Researcher: The binder covers a helical surface rich in lysine and arginine, with an exposed phenylalanine and loops alongside, on a Roadblock/LAMTOR2 domain-containing protein from unclassified Nitrospirota.

Target: MIFSEILKRIVDEEKDAMGIAIVGMDGIVVEERVVEHNIDLASISAEYSSVLKDIDRVSDSLKFGAVKELVVITDKAIILMKGINKDYFIIFAIRPDGNIGKGRFLIRRELPKLEKEL

Starting 91-residue minibinder: SRRERLRRALREAIERIARAWVEEGGSEEARERAAREAGRAILEILREFEVEVPFERHDFEDLVASDLKEYGSKSLEEIVEEIVETLMRAV

Co-folded model of the target and the binder:
């Protein structure tokens, strides 16, 4: 499956990666790659898909359209969420001293391939 | 080849800018200036080679700023090559 190769490339190029997943808006994980085994990527994906869905509803009700990106910066992790299409998004968990900008670059580089496959 | 000429152009510009940053002492403030200069250079080179990418200048600035931060644990040459390889995978 091409998804595992795409996720591997992103993780290999971001030294501060904790994990990455392709997730449906329903919270179901399509593909994942865990780097730090002390995080629960499945729970992160499920919980933040619920948050993203709520934000998407708000944005739609305000006529702003679909949410393209959501970033959550916490003491223990940076959670970068980026839309692939209306049904899928990517979640990238990065250590708090990591670089969001590089994470954005890497996802955006792979996004056309993900859009094509989903 | 055209692809190899693009790679060489990117490497030369990024290496020149990164080396200047090191010669200025490698400070955090200077790192951000170097990243902005590199982002501009990358975009101009891609335009000269007629390569279309879904990126703006700030995306390249973010990439360069991130990788330069690793100077010390990696050599400058390793950092420049990593930036170039990441860019070449985007084209």
């Amino acid at each position: 499956m091409i998804f595992s190769e795409i996720l591997k490339r992103i993780v290999d190029e971001e030294k501060d990666a904790m994990g990455i997943a392709i997730v449906g808006m329903d919270g179901i994980v399509v593909e994942e790659r865990v780097v730090e085994h002390n995080i629960d990527l499945a729970s992160i994906s499920a919980e933040y898909s619920s948050v993203l869905k709520d934000i998407d509803r708000v944005s739609d009700s305000l006529k702003f359209g679909a949410v393209k990106e959501l970033v959550v910066i916490t003491d223990k992790a940076i959670i970068l969420m980026k839309g692939i299409n209306k049904d899928y998004f990517i979640i990238f968990a990065i250590r708090p001293d990591g670089n969001i900008g590089k994470g954005r670059f890497l996802i955006r580089r792979e996004l056309p391939k993900l859009e094509k496959e989903l | 080849s055209r692809r190899e000429r693009l790679r060489r152009a990117l490497r030369e510009a990024i290496e020149r800018i990164a080396r200047a940053w090191v010669e200025e002492g490698g400070s955090e403030e200077a790192r951000e200036r170097a990243a902005r200069e590199a982002g501009r250079a990358i975009l101009e080179i891609l335009r000269e080679f007629e390569v279309e990418v879904p990126f703006e200048r700030h995306d390249f600035e973010d990439l360069v700023a991130s990788d330069l931060k690793e100077y010390g644990s990696k050599s400058l040459e390793e950092i420049v090559e990593e930036i170039v390889e990441t860019l070449m995978r985007a084209v």

Modeller: All structures and binding outcomes here are predictions from modelled interfaces, not measurements.

Researcher: Binder Arg89 forms a salt bridge with target Glu13 and lies against the like-charged target Arg109. Would p.Arg89Ala be worth keeping?

Modeller: No, predicted binding declines, with no reliable placement. The bridge probably outweighs the repulsion. The start remains the reference, the best design so far, on which each step builds.

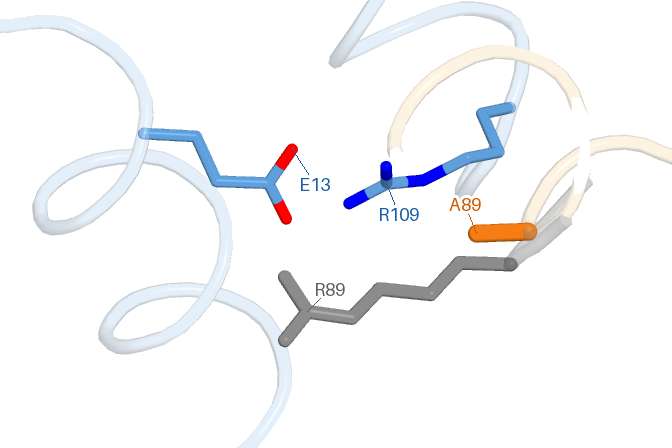
Binder p.Arg89Ala, old side chain gray and new orange, with target Glu13 and Arg109 in blue. The close-ups each come from a single predicted structure, whose polar contacts are dashed; only those that persist from model to model count as bonds in the text.

Researcher: Binder Asp67 pairs with target Lys102. Does p.Asp67Ser favour binding?

Modeller: Greatly, in the prediction, so it becomes the reference. Binder Ser67 and Ser66 gain hydrogen bonds to target Asn99, and Ser66 another to target Gly101's backbone. A small hydroxyl probably lets the helix settle against this loop.

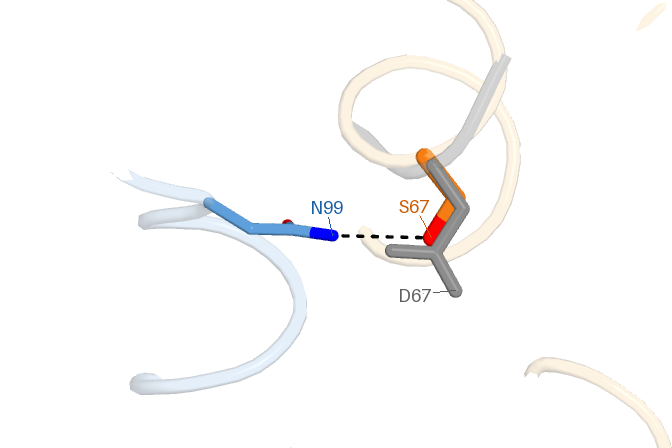
Change p.Asp67Ser with target Asn99, the old binder overlaid on the new pose.

Researcher: Binder Asp59 pairs with target Arg108, Leu63 touches target Lys102 and Phe105, and Arg89 touches target Glu13. Do p.Asp59Thr, p.Leu63Glu and p.Arg89Lys together hurt?

Modeller: Yes, predicted binding falls sharply, and placement is uncertain. Putting charge against an aromatic ring may contribute, but no change is isolated.

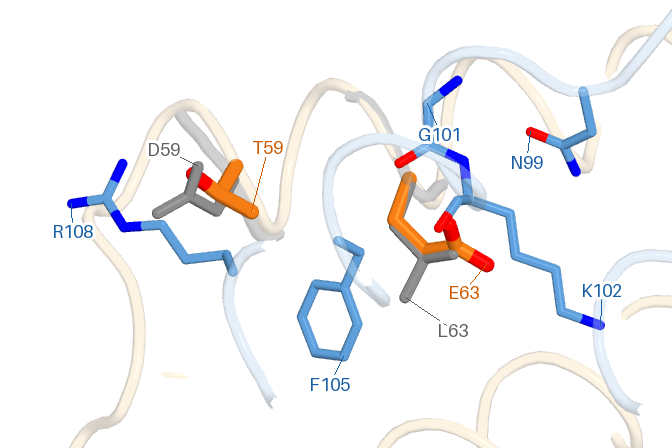
Changes p.Leu63Glu and p.Asp59Thr, overlaid on the earlier pose, with target Lys102, Phe105 and Arg108.

Researcher: What is the verdict on p.Asp59Glu, lengthening that partner of target Arg108?

Modeller: No real predicted difference, so the reference stands. Glutamate keeps the bridge and adds packing there, apparently to little effect.

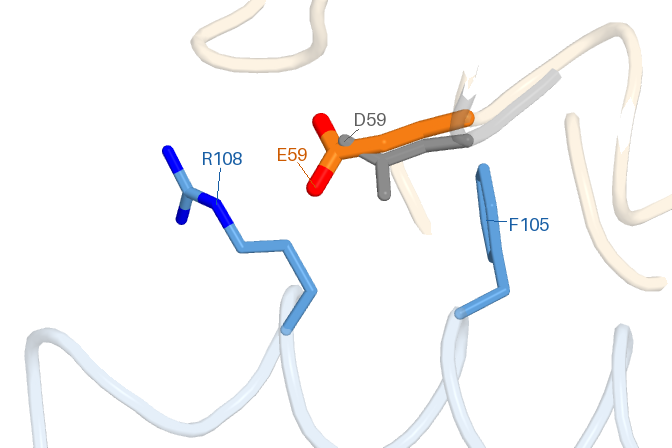
Change p.Asp59Glu with target Phe105 and Arg108.

Researcher: Binder Ser66 hydrogen-bonds to target Asn99 and the target backbone at Ile100 and Gly101. Is p.Ser66Asn worth adopting?

Modeller: No, modelled binding declines steeply. Asparagine merely touches target Gly101, probably being too large to make those bonds.

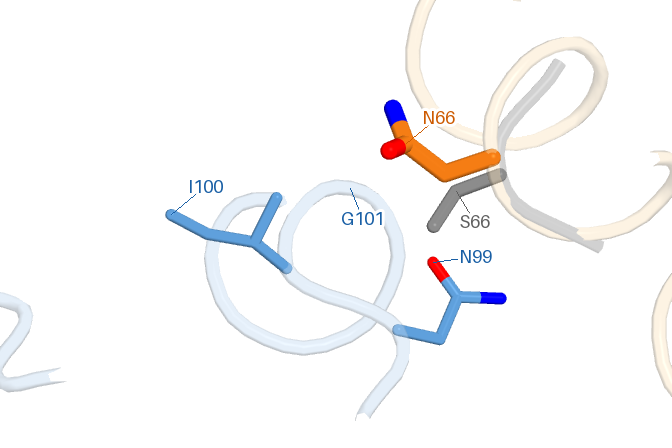
Change p.Ser66Asn with target Asn99, Ile100 and Gly101.

Researcher: Phe55, in a binder loop, rests against target Phe105, Arg108 and Arg109. Does p.Phe55Leu favour binding or disfavour it?

Modeller: The prediction disfavours it. Leucine loses target Arg109, suggesting that the ring's reach matters.

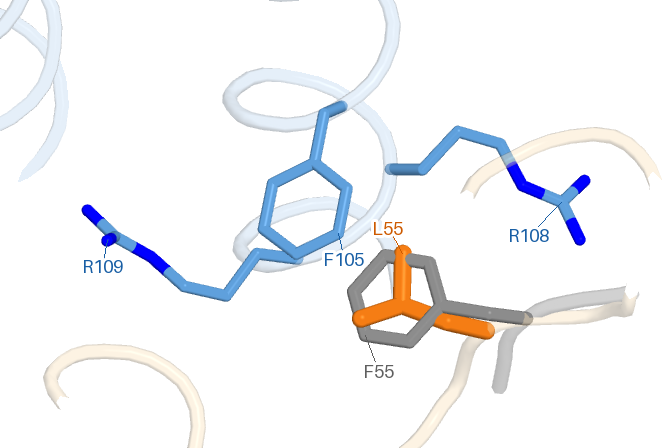
Change p.Phe55Leu with target Phe105, Arg108 and Arg109.

Researcher: Does p.Ser66Gln, replacing the serine bonded to target Asn99, Ile100 and Gly101, hurt?

Modeller: Yes, predicted binding suffers badly, and no dependable pose emerges. Like asparagine, glutamine may be too bulky.

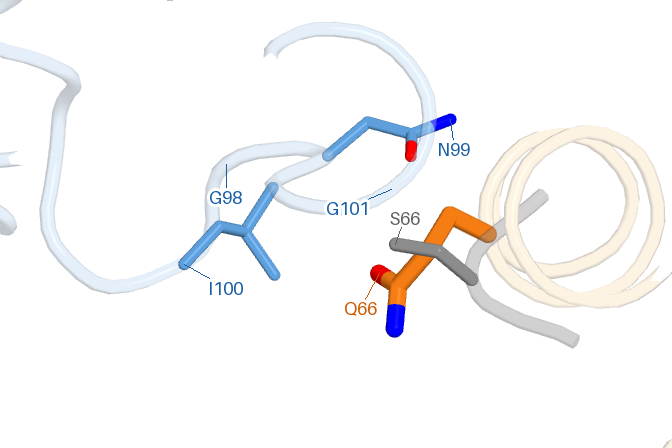
Change p.Ser66Gln with target Gly98, Asn99, Ile100 and Gly101.

Researcher: Binder Ser27 has no lasting contact, while Thr86 touches target Phe105 and Arg89 target Glu13. What is the verdict on p.Ser27Asp, p.Thr86Ile and p.Arg89Glu?

Modeller: Much weaker predicted binding, without a trustworthy pose. Repulsion from target Glu13 is one possible cause.

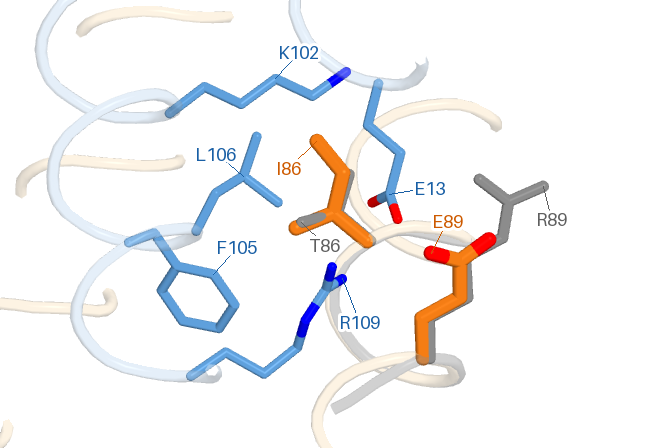
Changes p.Thr86Ile and p.Arg89Glu, overlaid on the earlier pose, with target Glu13, Phe105 and Arg109.

Researcher: Binder loop residue Pro54 touches target Pro112, and its backbone hydrogen-bonds to target Arg108. Would p.Pro54Ile be worth keeping?

Modeller: Yes, predicted binding improves, and the reference takes it. Isoleucine keeps both contacts and adds packing against target Arg108, the likely gain.

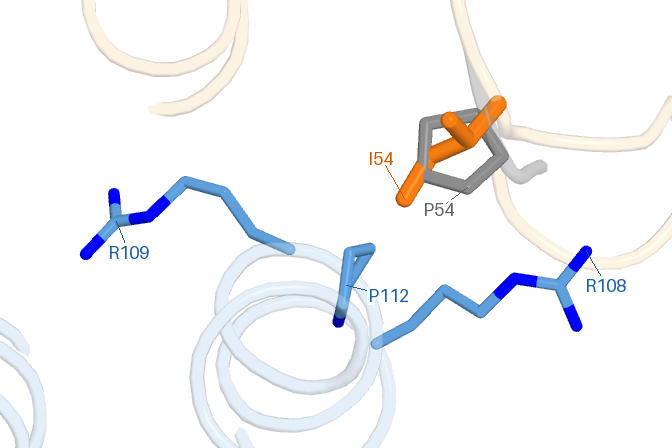
Change p.Pro54Ile with target Arg108, Arg109 and Pro112.

Researcher: Binder Asp59 pairs with target Arg108, Leu63 meets target Lys102 and Phe105, and binder loop residue Ser73 lacks a steady partner. Do p.Asp59Glu, p.Leu63Phe and p.Ser73Lys favour binding?

Modeller: They disfavour it in the model. The first two keep their partners, and binder Lys73 only grazes target Asp97. Binder Ile54 loses target Arg108 and Pro112, which may outweigh contacts gained elsewhere.

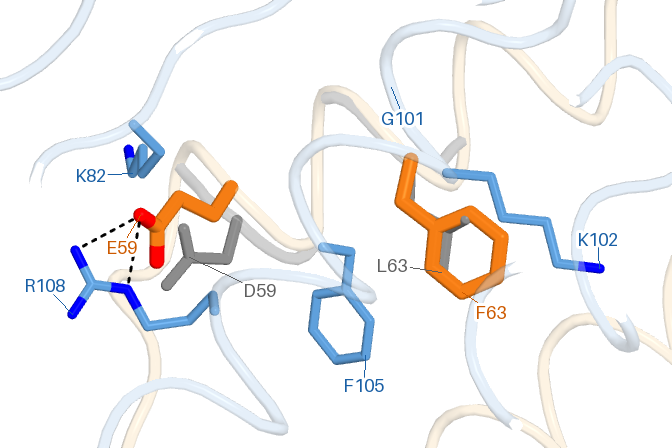
Changes p.Leu63Phe and p.Asp59Glu with target Gly101, Lys102, Phe105 and Arg108.

Researcher: Binder Phe55 and Phe60 share target Phe105, and binder Glu70 sits near the like-charged target Asp16. Do p.Phe55Met, p.Phe60Trp and p.Glu70Leu hurt?

Modeller: Yes, severely, by prediction. Methionine and tryptophan keep the old partners, and leucine meets target Asn99. Binder Ser66 loses its bonds to target Asn99 and Ile100, a plausible cost that no single change can be blamed for.

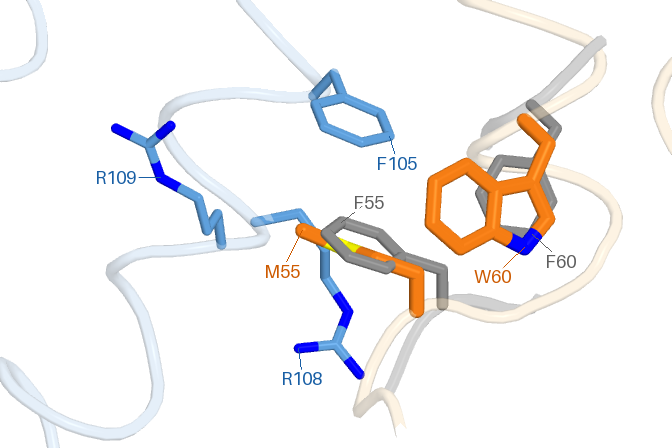
Changes p.Phe55Met and p.Phe60Trp with target Phe105, Arg108 and Arg109.

Researcher: With binder Leu63 on target Lys102 and Phe105, Glu70 near target Asp16, and binder Ser73 unengaged, what is the verdict on p.Leu63Phe, p.Glu70Gln and p.Ser73Lys?

Modeller: Stronger predicted binding; all three enter the reference. Phenylalanine keeps leucine's partners, glutamine bonds to target Asp97's backbone and touches target Asn99, and lysine forms salt bridges with target Asp16 and Asp97. Binder Glu82 also pairs with target Lys102. Two of these changes fare worse alongside p.Asp59Glu, so removing the negative charge at binder position 70 may be what lets lysine engage.

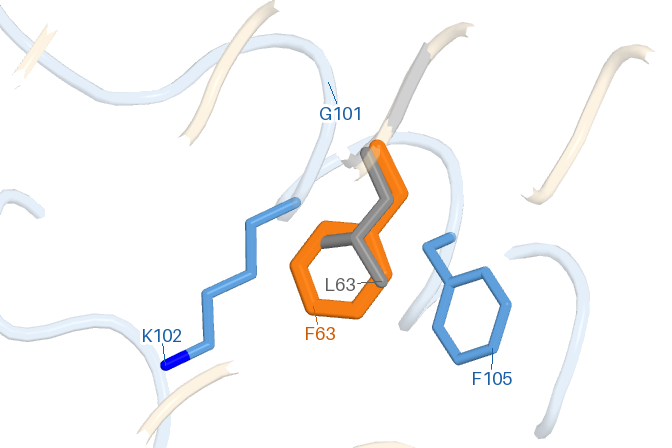
Change p.Leu63Phe with target Gly101, Lys102 and Phe105.

Researcher: Binder Lys73 and Glu82 hold those bridges, and Phe60 touches target Phe105. Are p.Phe60Leu, p.Lys73Gly and p.Glu82Arg worth adopting?

Modeller: No, computed binding drops greatly, leaving placement unresolved. Removing one paired charge and reversing another probably contributes.

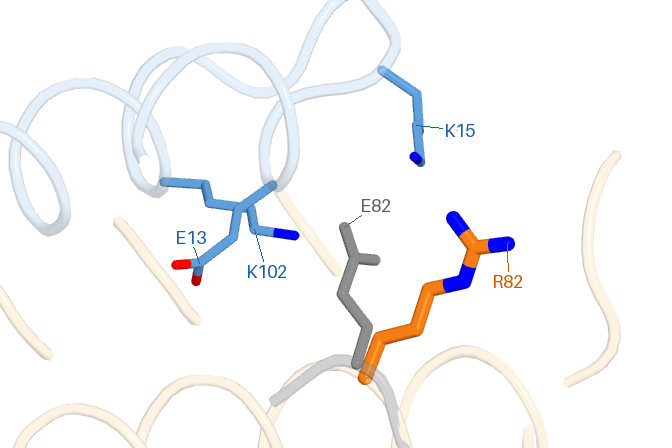
Change p.Glu82Arg with target Glu13, Lys15 and Lys102.

Researcher: Binder Ile54 holds target Arg108 and Pro112. Does p.Ile54Val favour binding?

Modeller: The prediction strongly disfavours it. Valine makes no lasting contact, and binder Phe55 loses both target arginines, suggesting that the loop shifts.

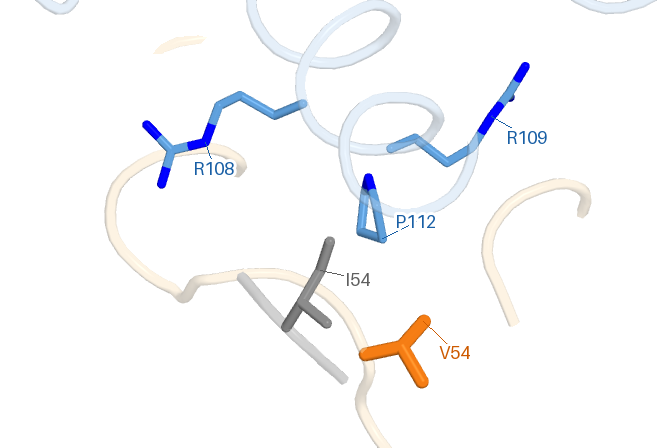
Change p.Ile54Val with target Arg108, Arg109 and Pro112.

Researcher: Binder Asp62 and Glu82 pair with target Arg104 and Lys102 respectively, and Leu87 touches target Phe105. Do p.Asp62Gly, p.Glu82Asp and p.Leu87Lys hurt?

Modeller: Yes, modelled binding is far weaker. Glycine forfeits its bridge, the other two keep their partners, and binder Ile54 loses its packing. These losses, or charge beside the ring, could be responsible.

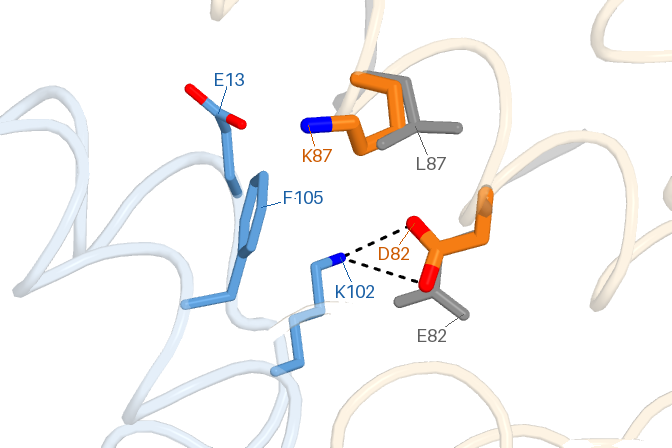
Changes p.Glu82Asp and p.Leu87Lys with target Glu13, Lys102 and Phe105.

Researcher: Binder Phe55 spans target Phe105, Arg108 and Arg109. What is the verdict on p.Phe55Glu?

Modeller: Weaker predicted binding. Glutamate keeps only target Phe105; the arginines seem to prefer a broad packing surface here to an opposite charge.

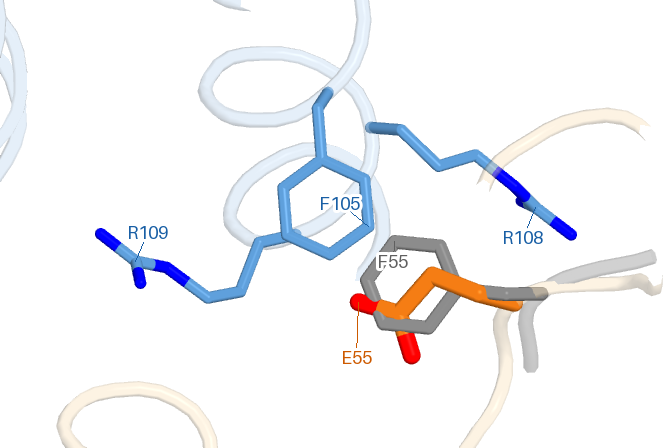
Change p.Phe55Glu with target Phe105, Arg108 and Arg109.

Researcher: Binder Phe55 covers that same patch, Ser66 bonds to target Asn99 and Gly101, and Leu87 touches target Phe105. Would p.Phe55Ile, p.Ser66Asn and p.Leu87Phe be worth keeping?

Modeller: No, predicted binding declines sharply. Isoleucine and phenylalanine touch only target Phe105, and asparagine meets target Asn99 without hydrogen bonding. Asparagine is costly alone, so it probably contributes.

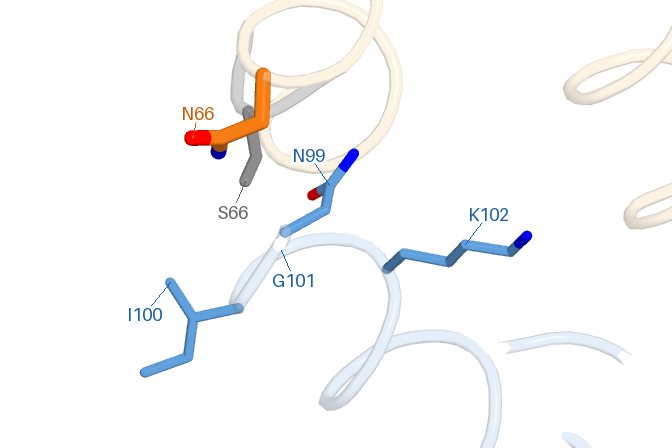
Change p.Ser66Asn with target Asn99, Ile100, Gly101 and Lys102.

Researcher: Which design is best overall?

Modeller: The one carrying p.Pro54Ile, p.Leu63Phe, p.Asp67Ser, p.Glu70Gln and p.Ser73Lys, with a confidently modelled interface and far better predicted binding than the start: SRRERLRRALREAIERIARAWVEEGGSEEARERAAREAGRAILEILREFEVEVIFERHDFEDFVASSLKQYGKKSLEEIVEEIVETLMRAV

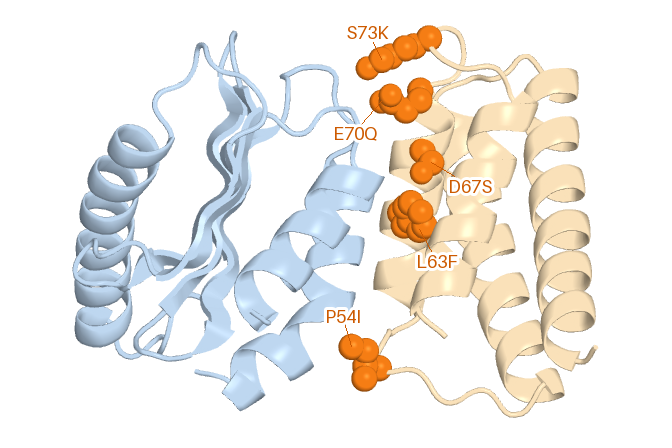
The final complex, target pale blue and binder pale orange, with side chains differing from the start as orange spheres.

Researcher: What does this target want from a binder?

Modeller: The predictions favour largely nonpolar cover for target Phe105, from binder Phe55, Phe60, Phe63, Thr86, Leu87 and Ala90, with binder Ile54 against target Arg108 and Pro112. Near target Asn99, they favour small hydroxyls at binder positions 66 and 67 and a neutral amide at 70. Around these, binder Asp62, Lys73, Glu82 and Arg89 meet opposite charges, though their roles are mostly inferred from combined changes. The predictions argue against enlarging binder Ser66, shortening Ile54, replacing Phe55's ring, putting charge against target Phe105, or removing or reversing those paired charges.